Designing a helical minibinder against TsaE

A binder at this site has to cover exposed hydrophobic side chains while also accommodating lysines, arginines, acidic groups and the backbone of a glycine-rich loop. Burying a polar group costs it its water, so the problem is to gain packing without leaving charges or hydrogen-bonding groups unpartnered. The target is the tRNA threonylcarbamoyladenosine biosynthesis protein TsaE from Candidatus Marinimicrobia, and the binder has 90 residues. All structures and effects described here are computed, and none has been measured in a laboratory.

Target sequence: MSISQPAIGEAEIVTLSAEETFNEGKNFASRLNGGEVIALVGELGAGKTVFTKGLCKGLDVKNPVISPTFTIANEYDADFKIYHFDAYRLSGSEDAAAIGIEDYMMGDGVCIIEWADKVKEIIPEDAMWIYFRHDEDRETGRILRIVSAGDS

Starting binder: SEYIERILELIEELQEIQQEIYELDEEYGDDPALLDLMERLDDKFEEVSFLLHEIEEATDEEEFEEIEEKFEELIEALERIFREFEEENQ

A model of the two together, with the target as the first chain:
Amino acid sequence: MSISQPAIGEAEIVTLSAEETFNEGKNFASRLNGGEVIALVGELGAGKTVFTKGLCKGLDVKNPVISPTFTIANEYDADFKIYHFDAYRLSGSEDAAAIGIEDYMMGDGVCIIEWADKVKEIIPEDAMWIYFRHDEDRETGRILRIVSAGDS
Amino acid sequence: SEYIERILELIEELQEIQQEIYELDEEYGDDPALLDLMERLDDKFEEVSFLLHEIEEATDEEEFEEIEEKFEELIEALERIFREFEEENQ
């Protein structure tokens, strides 16, 4: 006998435009209460930053949301702090430790990490992973696979 | 050396371009037409991040010359994206 319902989140979503990818980010925001780590993985142009813009819009962020190309992290203000990282140039856990990413992840803010597979060893096991890829059948199409640790 | 100095100038230009993108997003961030523009611009700045990494790995003048050329091409591509946007939204 069991009435358990483990909360397992794995969803695959197809978007047909940047606006649809933005809106999926906006919809995802309702899952966040502060303290989450969101790991974004995907090739160039697969929609990571556009999704992040939507997510921040759903959290009522007023700051412009752009790629943190020249900074280690961009910070946005909502009901909690949001820290937006690009891990592409990090060579693993030593570089991540040098810039203190782990300290941000232990706080009450939300951490959004692009190219998170570059620093996979420091990503907590309860992180939400989103994998982005191009839709080979549609030029502006993207496929998002959202994987969460599952806890309700 | 001369390639490194030029690369530093191009990086400063890219930072100015990103500031322009920041201001554009600040003023028009909810416009669906801007989302397509922003995706294309963000993709190019992701390529900038790749080039910044290549600088860290480069060891000789030939490598710096190739990186410098890629930065020039990136700036030209960014300028084309802005021109296309202006022509479509005048």

The binder meets the target through its first two helices and the loop between them. Each round makes one or more substitutions in the binder and is compared with the reference, the best design up to that point. Substitutions carry forward only when their variant becomes the reference.

Round 1 tries E56M, with no appreciable change in expected affinity. In the binder's second helix, Glu56 forms a salt bridge with target Arg89, whereas methionine only grazes that arginine. The ion pair appears dispensable, perhaps because water competes well for both charges. The starting design remains the reference.

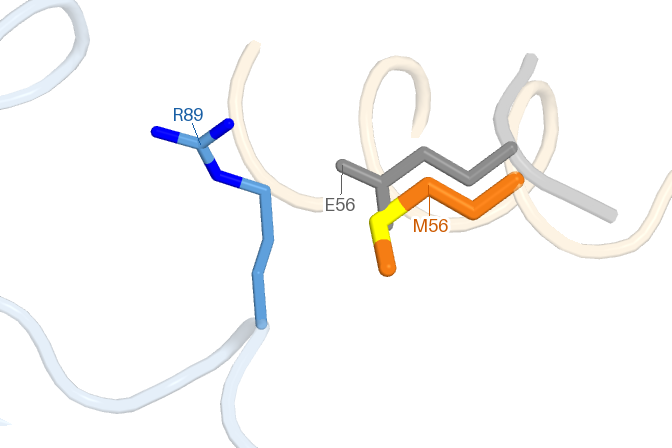
E56M beside target Arg89, with the old side chain in gray, the new one in orange and target residues in blue. Dashes in these pictures mark polar contacts in a single prediction; the text goes by what most predictions agree on, which may be fewer bonds.

In round 2, Q15L is expected to leave affinity about where it is. Glutamine and leucine both rest against target Phe70 from this position in the first helix. Small contacts come and go elsewhere, and the more hydrophobic side chain brings no evident benefit, so it is not kept.

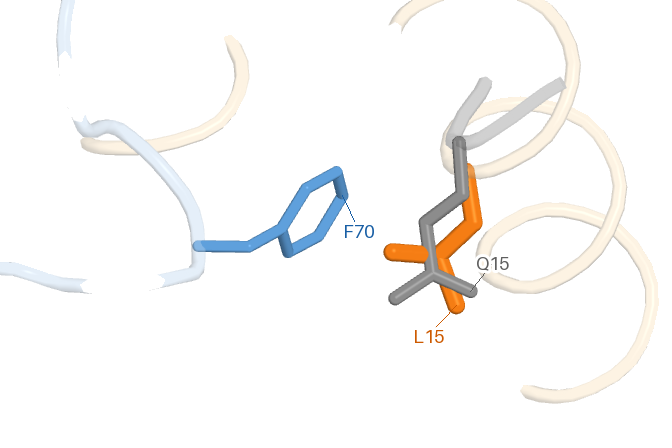
Q15L and target Phe70.

Round 3 makes E46Q, and predicted affinity holds steady. Binder Glu46, in the second helix, lies against target Leu44, pairs with Lys48 and hydrogen-bonds to Trp115, but also sits near the like charge of Glu114. Glutamine keeps the Leu44 contact and hydrogen-bonds to target Ser67 instead. Losing the salt bridge may be offset by the new bond and the relief of repulsion. Glu46 stays.

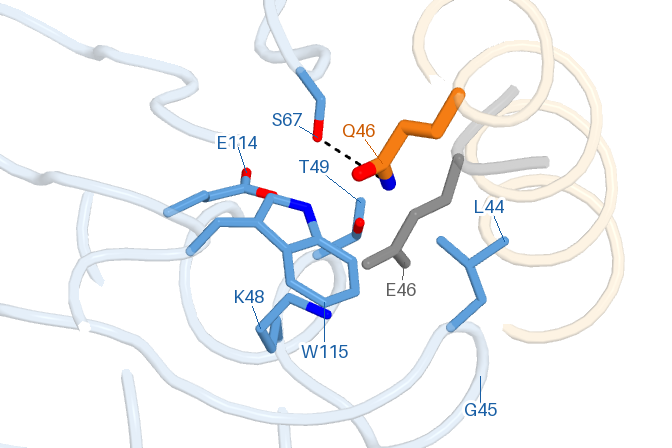
E46Q among target Leu44, Lys48, Ser67, Glu114 and Trp115.

The pair in round 4, E46F/E56D, is expected to reduce affinity greatly. Phenylalanine touches target Leu44 and Trp115 but cannot replace the glutamate's polar bonds, and the shorter Asp56 has no stable partner. Binder Asp42 also loses its contacts with target Thr49 and Lys53. Since round 1 tolerates loss of the Arg89 bridge, position 46 is the likelier cause, though neither substitution is tested alone.

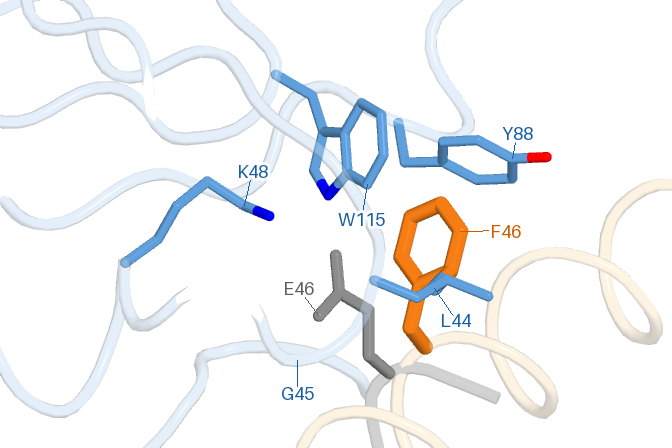
E46F with target Leu44, Lys48, Tyr88 and Trp115.

Round 5 combines Q15H/D42N, and a large drop in affinity is expected. His15 still lies against target Phe70. In the second helix, Asn42 keeps the aspartate's contact with target Thr49 and adds Ile66, but gives up the salt bridge to Lys53. The missing negative charge is a plausible explanation, although the histidine may contribute.

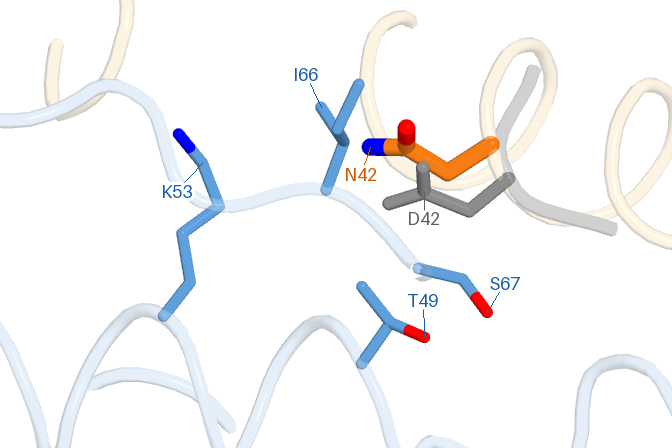
D42N near target Thr49, Lys53, Ile66 and Ser67.

With L14V/L52Q, round 6 is expected to reduce affinity. Val14 in the first helix still meets target Phe70, and Gln52 in the second still meets Phe70 and Arg89. The partners are unchanged, but a smaller side chain and a more polar one may cover the aromatic ring less well than the leucines do. Their separate effects are unknown, and the starting design continues as the reference.

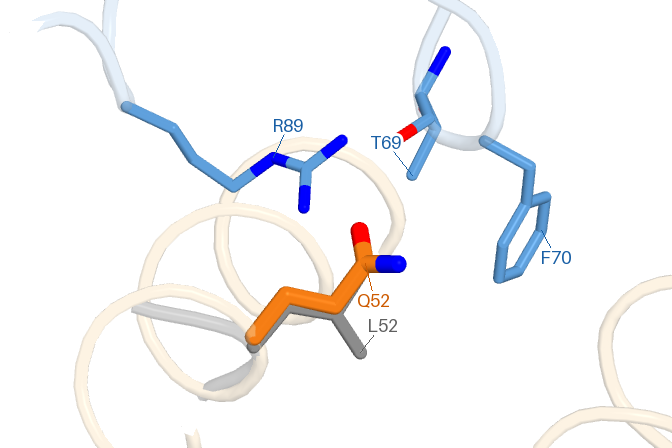
L52Q beside target Thr69, Phe70 and Arg89.

D30S, in round 7, makes little difference to expected affinity. Asp30, in the binder's connecting loop, forms a salt bridge with target Lys57, while serine rests against target Phe22 instead. Either the new contact compensates or this ion pair contributes little. Asp30 is retained.

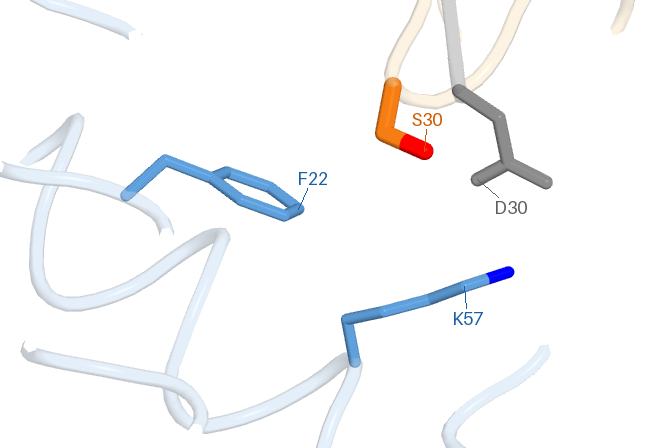
D30S with target Phe22 and Lys57.

Round 8 introduces D25Q/S49T, which is expected to enhance affinity. In the first helix, Gln25 replaces the aspartate's salt bridge to target Lys53 with a hydrogen bond and stays against Pro64. In the second, binder Ser49 makes only glancing contacts, whereas threonine, with its extra methyl group, settles against target Tyr88 and Arg89. Better filling of that space could explain the gain, but the credit cannot be divided. This variant becomes the reference.

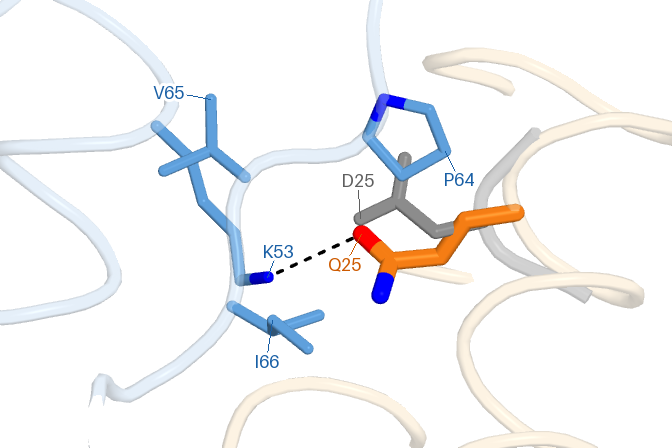
D25Q alongside target Lys53, Pro64, Val65 and Ile66.

For round 9 the substitution is I11M, and a reduction in affinity is expected. Both isoleucine and methionine at this first-helix position only brush target Phe70, so the contacts do not explain the loss. Ile11 stays.

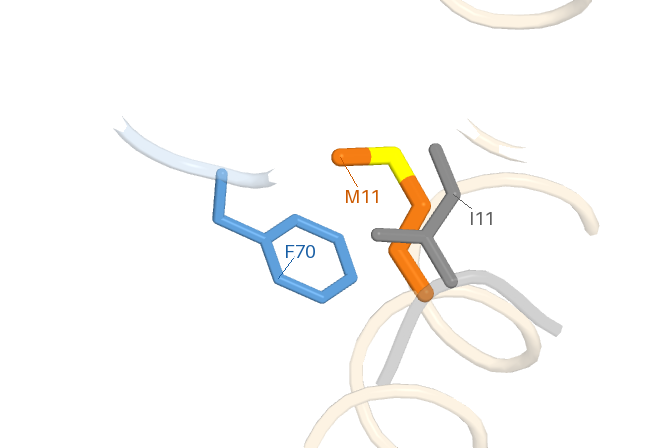
I11M and target Phe70.

Round 10 tests F45G/F50I, which is expected to reduce affinity severely. In the reference, binder Phe45 lies against target Thr69 and Phe70, with a backbone hydrogen bond to Thr69, while binder Phe50 covers Leu44, Tyr88 and Trp115. The variant cannot be placed reliably on the target. Removing both rings probably strips away much hydrophobic packing, and glycine may also destabilize the second helix.

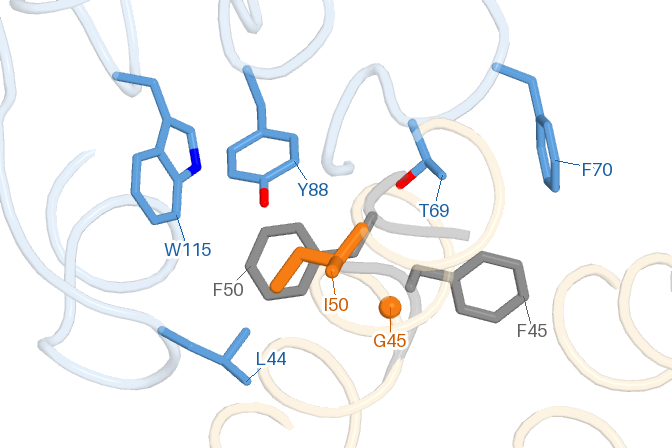
F45G/F50I with target Leu44, Thr69, Phe70, Tyr88 and Trp115.

In round 11, Y22N is expected to weaken affinity. Tyr22 of the binder's first helix rests on target Pro64, and asparagine keeps that contact. An aromatic face generally stacks well on a proline ring, so the small polar amide is probably a poorer partner. The tyrosine is kept.

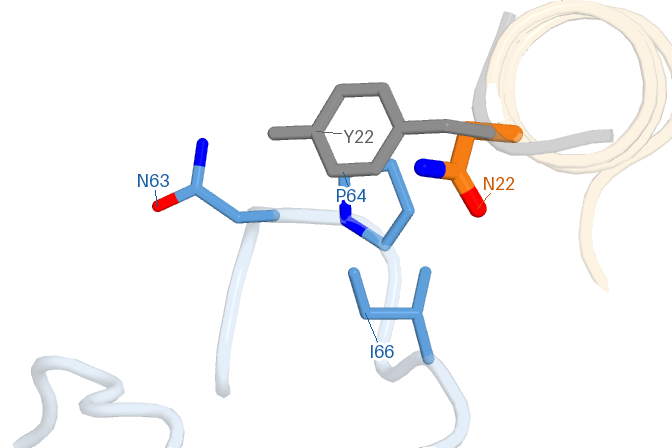
Y22N near target Asn63, Pro64 and Ile66.

Round 12 makes L52R, and expected affinity falls sharply. Binder Leu52 lies against target Phe70 and Arg89. Arginine gains a hydrogen bond to the backbone of target Thr69, but leaves Phe70 and brings a positive charge close to Arg89. Repulsion and lost hydrophobic contact likely outweigh the new bond.

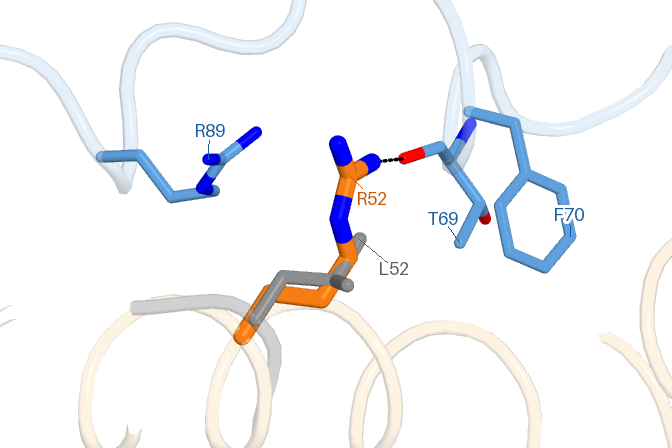
L52R beside target Thr69, Phe70 and Arg89.

E46L, in round 13, is expected to reduce affinity greatly. In the current reference, Glu46 touches target Leu44 and Trp115 and hydrogen-bonds to the latter, with the acidic Asp86 and Glu114 nearby. Leucine removes the charge, yet no dependable binding pose emerges. Together with the tolerated glutamine and the poor result for the phenylalanine-containing pair, this suggests that position 46 needs a hydrogen-bonding group more than a charge.

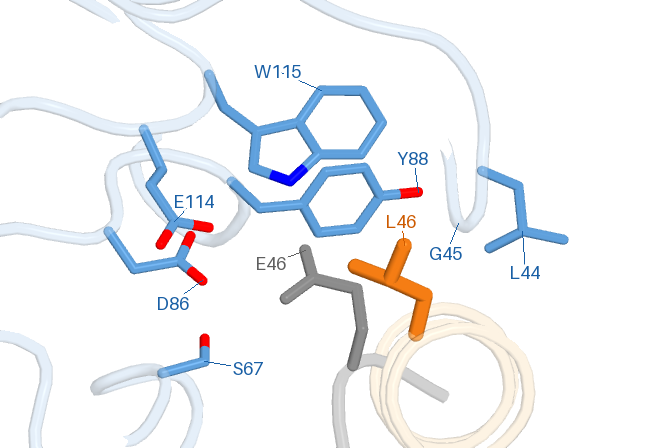
E46L among target Leu44, Ser67, Asp86, Glu114 and Trp115.

Round 14 pairs D43L/L52M, for a large expected loss of affinity. Leu43, in the second helix, touches target Leu44 as the aspartate does, and Met52 retains target Phe70 and Arg89. Nearby, binder Glu46 moves from target Trp115 toward Gly45 and Lys48. That shift may matter, but the contacts offer no clear explanation, and the round 8 design remains the reference.

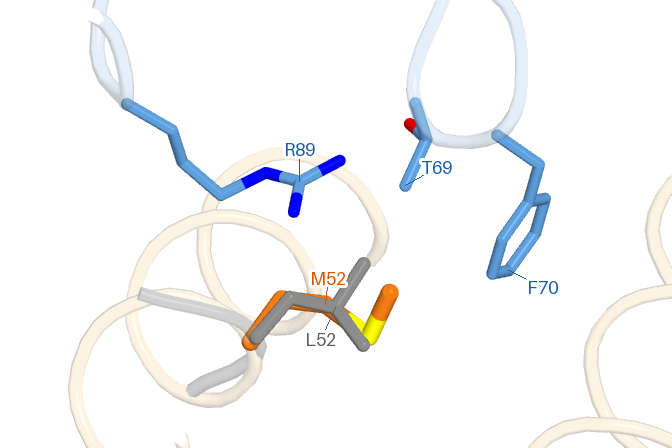
L52M with target Thr69, Phe70 and Arg89.

Round 15 tries D42E, which is expected to enhance affinity. Binder Asp42 touches target Thr49 and pairs with Lys53. Longer by one methylene, glutamate reaches into the target's glycine-rich loop, lies against Gly45, hydrogen-bonds to the backbone of Gly47, Lys48 and Thr49, and forms a salt bridge with Lys48. This stretch has the sequence of a phosphate-binding P-loop, whose backbone amides suit an anion, so the carboxylate probably acts as a phosphate mimic. The variant becomes the reference, carrying D25Q/D42E/S49T.

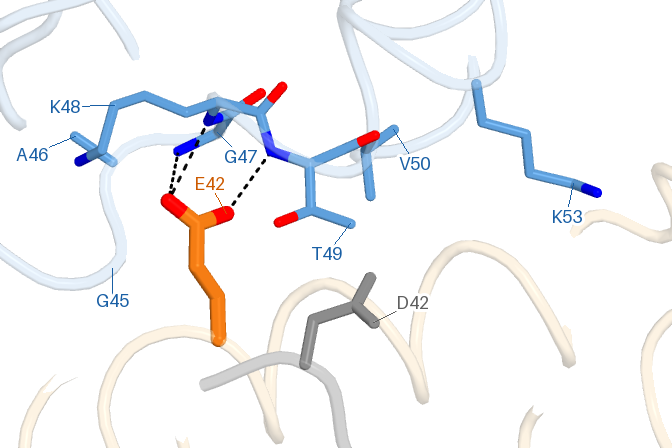
D42E with target Gly45, Gly47, Lys48, Thr49 and Lys53.

In round 16, E42R is expected to reduce affinity drastically. The glutamate's bonds to the target loop give way to a complex with no reliable arrangement. Arginine is bulky, positive and a hydrogen-bond donor, which likely makes it a poor match for backbone amides and target Lys48. Glu42 stays.

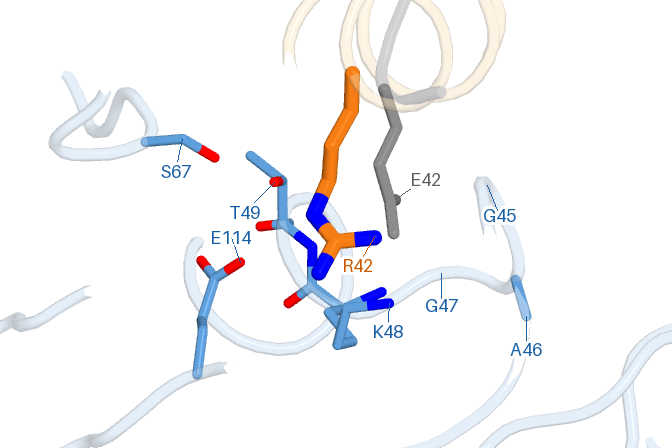
E42R laid onto the reference's pose, with target Gly45, Gly47, Lys48 and Thr49.

Round 17 combines Q15K/L52M and leaves expected affinity essentially unchanged. Lys15 still rests against target Phe70, Met52 keeps Phe70 and Arg89, and binder Phe45 regains a contact with Phe70. Methionine thus seems acceptable at position 52, which points toward D43L as the problem in round 14, although the accompanying substitution and the reference both differ. Neither change is adopted.

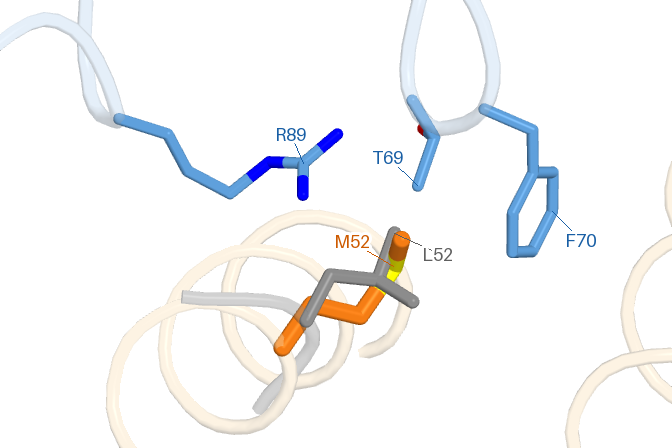
L52M beside target Thr69, Phe70 and Arg89.

With D30E/F45M in round 18, a steep reduction in affinity is expected. In the reference, Asp30 pairs with both Lys53 and Lys57 of the target; glutamate keeps Lys57 and the contact with Phe22 but loses Lys53. Met45 touches target Phe70 in place of the phenylalanine's Thr69, and binder Gln25 loses target Lys53 and Pro64. The earlier tolerance of serine at position 30 makes loss of the ring a reasonable suspect, but the pair does not isolate it.

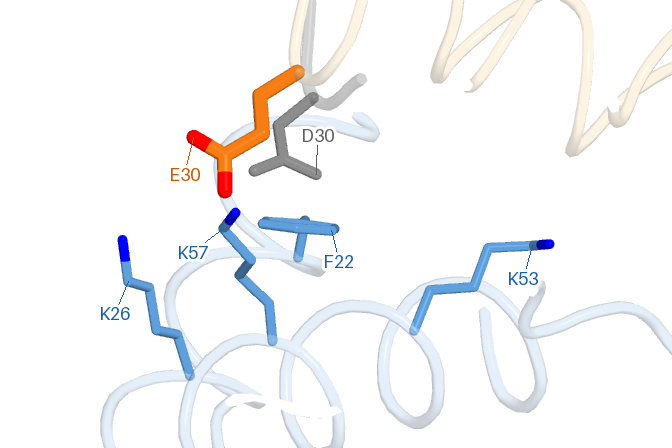
D30E near target Phe22, Lys53 and Lys57.

The best design overall is the round 15 variant, D25Q/D42E/S49T. Its interface is predicted with confidence, and its expected affinity is far higher than that of the starting binder.

Final binder: SEYIERILELIEELQEIQQEIYELQEEYGDDPALLDLMERLEDKFEEVTFLLHEIEEATDEEEFEEIEEKFEELIEALERIFREFEEENQ

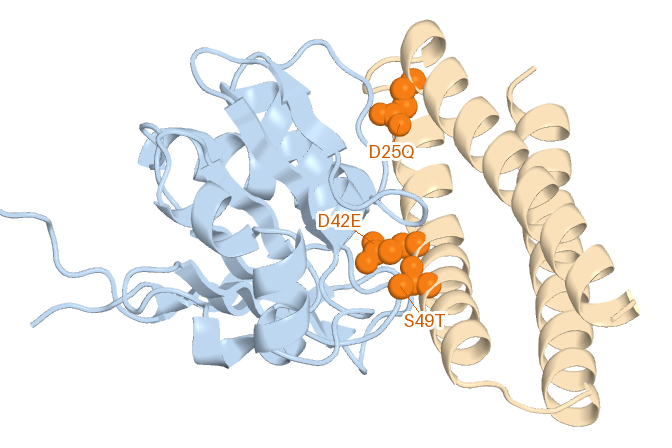
The final complex, with the target in pale blue, the binder in pale orange and side chains that differ from the start as orange spheres.

The predictions favor, most clearly, a glutamate at binder position 42, long enough to reach the backbone amides of target Gly47, Lys48 and Thr49. Beside it, position 46 does best with a polar side chain, either glutamate or glutamine. Gln25 near target Lys53 and Pro64 and binder Thr49 against target Tyr88 and Arg89 are favored as a pair.

Around these residues, the modelled interface relies on hydrophobic packing. Binder Tyr22 covers target Pro64, and leucine or apparently methionine at position 52 meets Phe70 and Arg89. Binder Phe45 against target Thr69 and Phe50 against Leu44, Tyr88 and Trp115 are worth preserving, as are binder Leu14 and Asp43, although all four are changed only in pairs. Isoleucine is preferred to methionine at position 11 for reasons that remain unclear. Position 15 accepts varied side chains, and the salt bridges from position 30 to target Lys57 and from 56 to Arg89 each appear optional.

The predictions argue against a positive charge at 42 or 52, a purely hydrophobic side chain at 46, and removal of the aromatic rings that cover the target's nonpolar patches.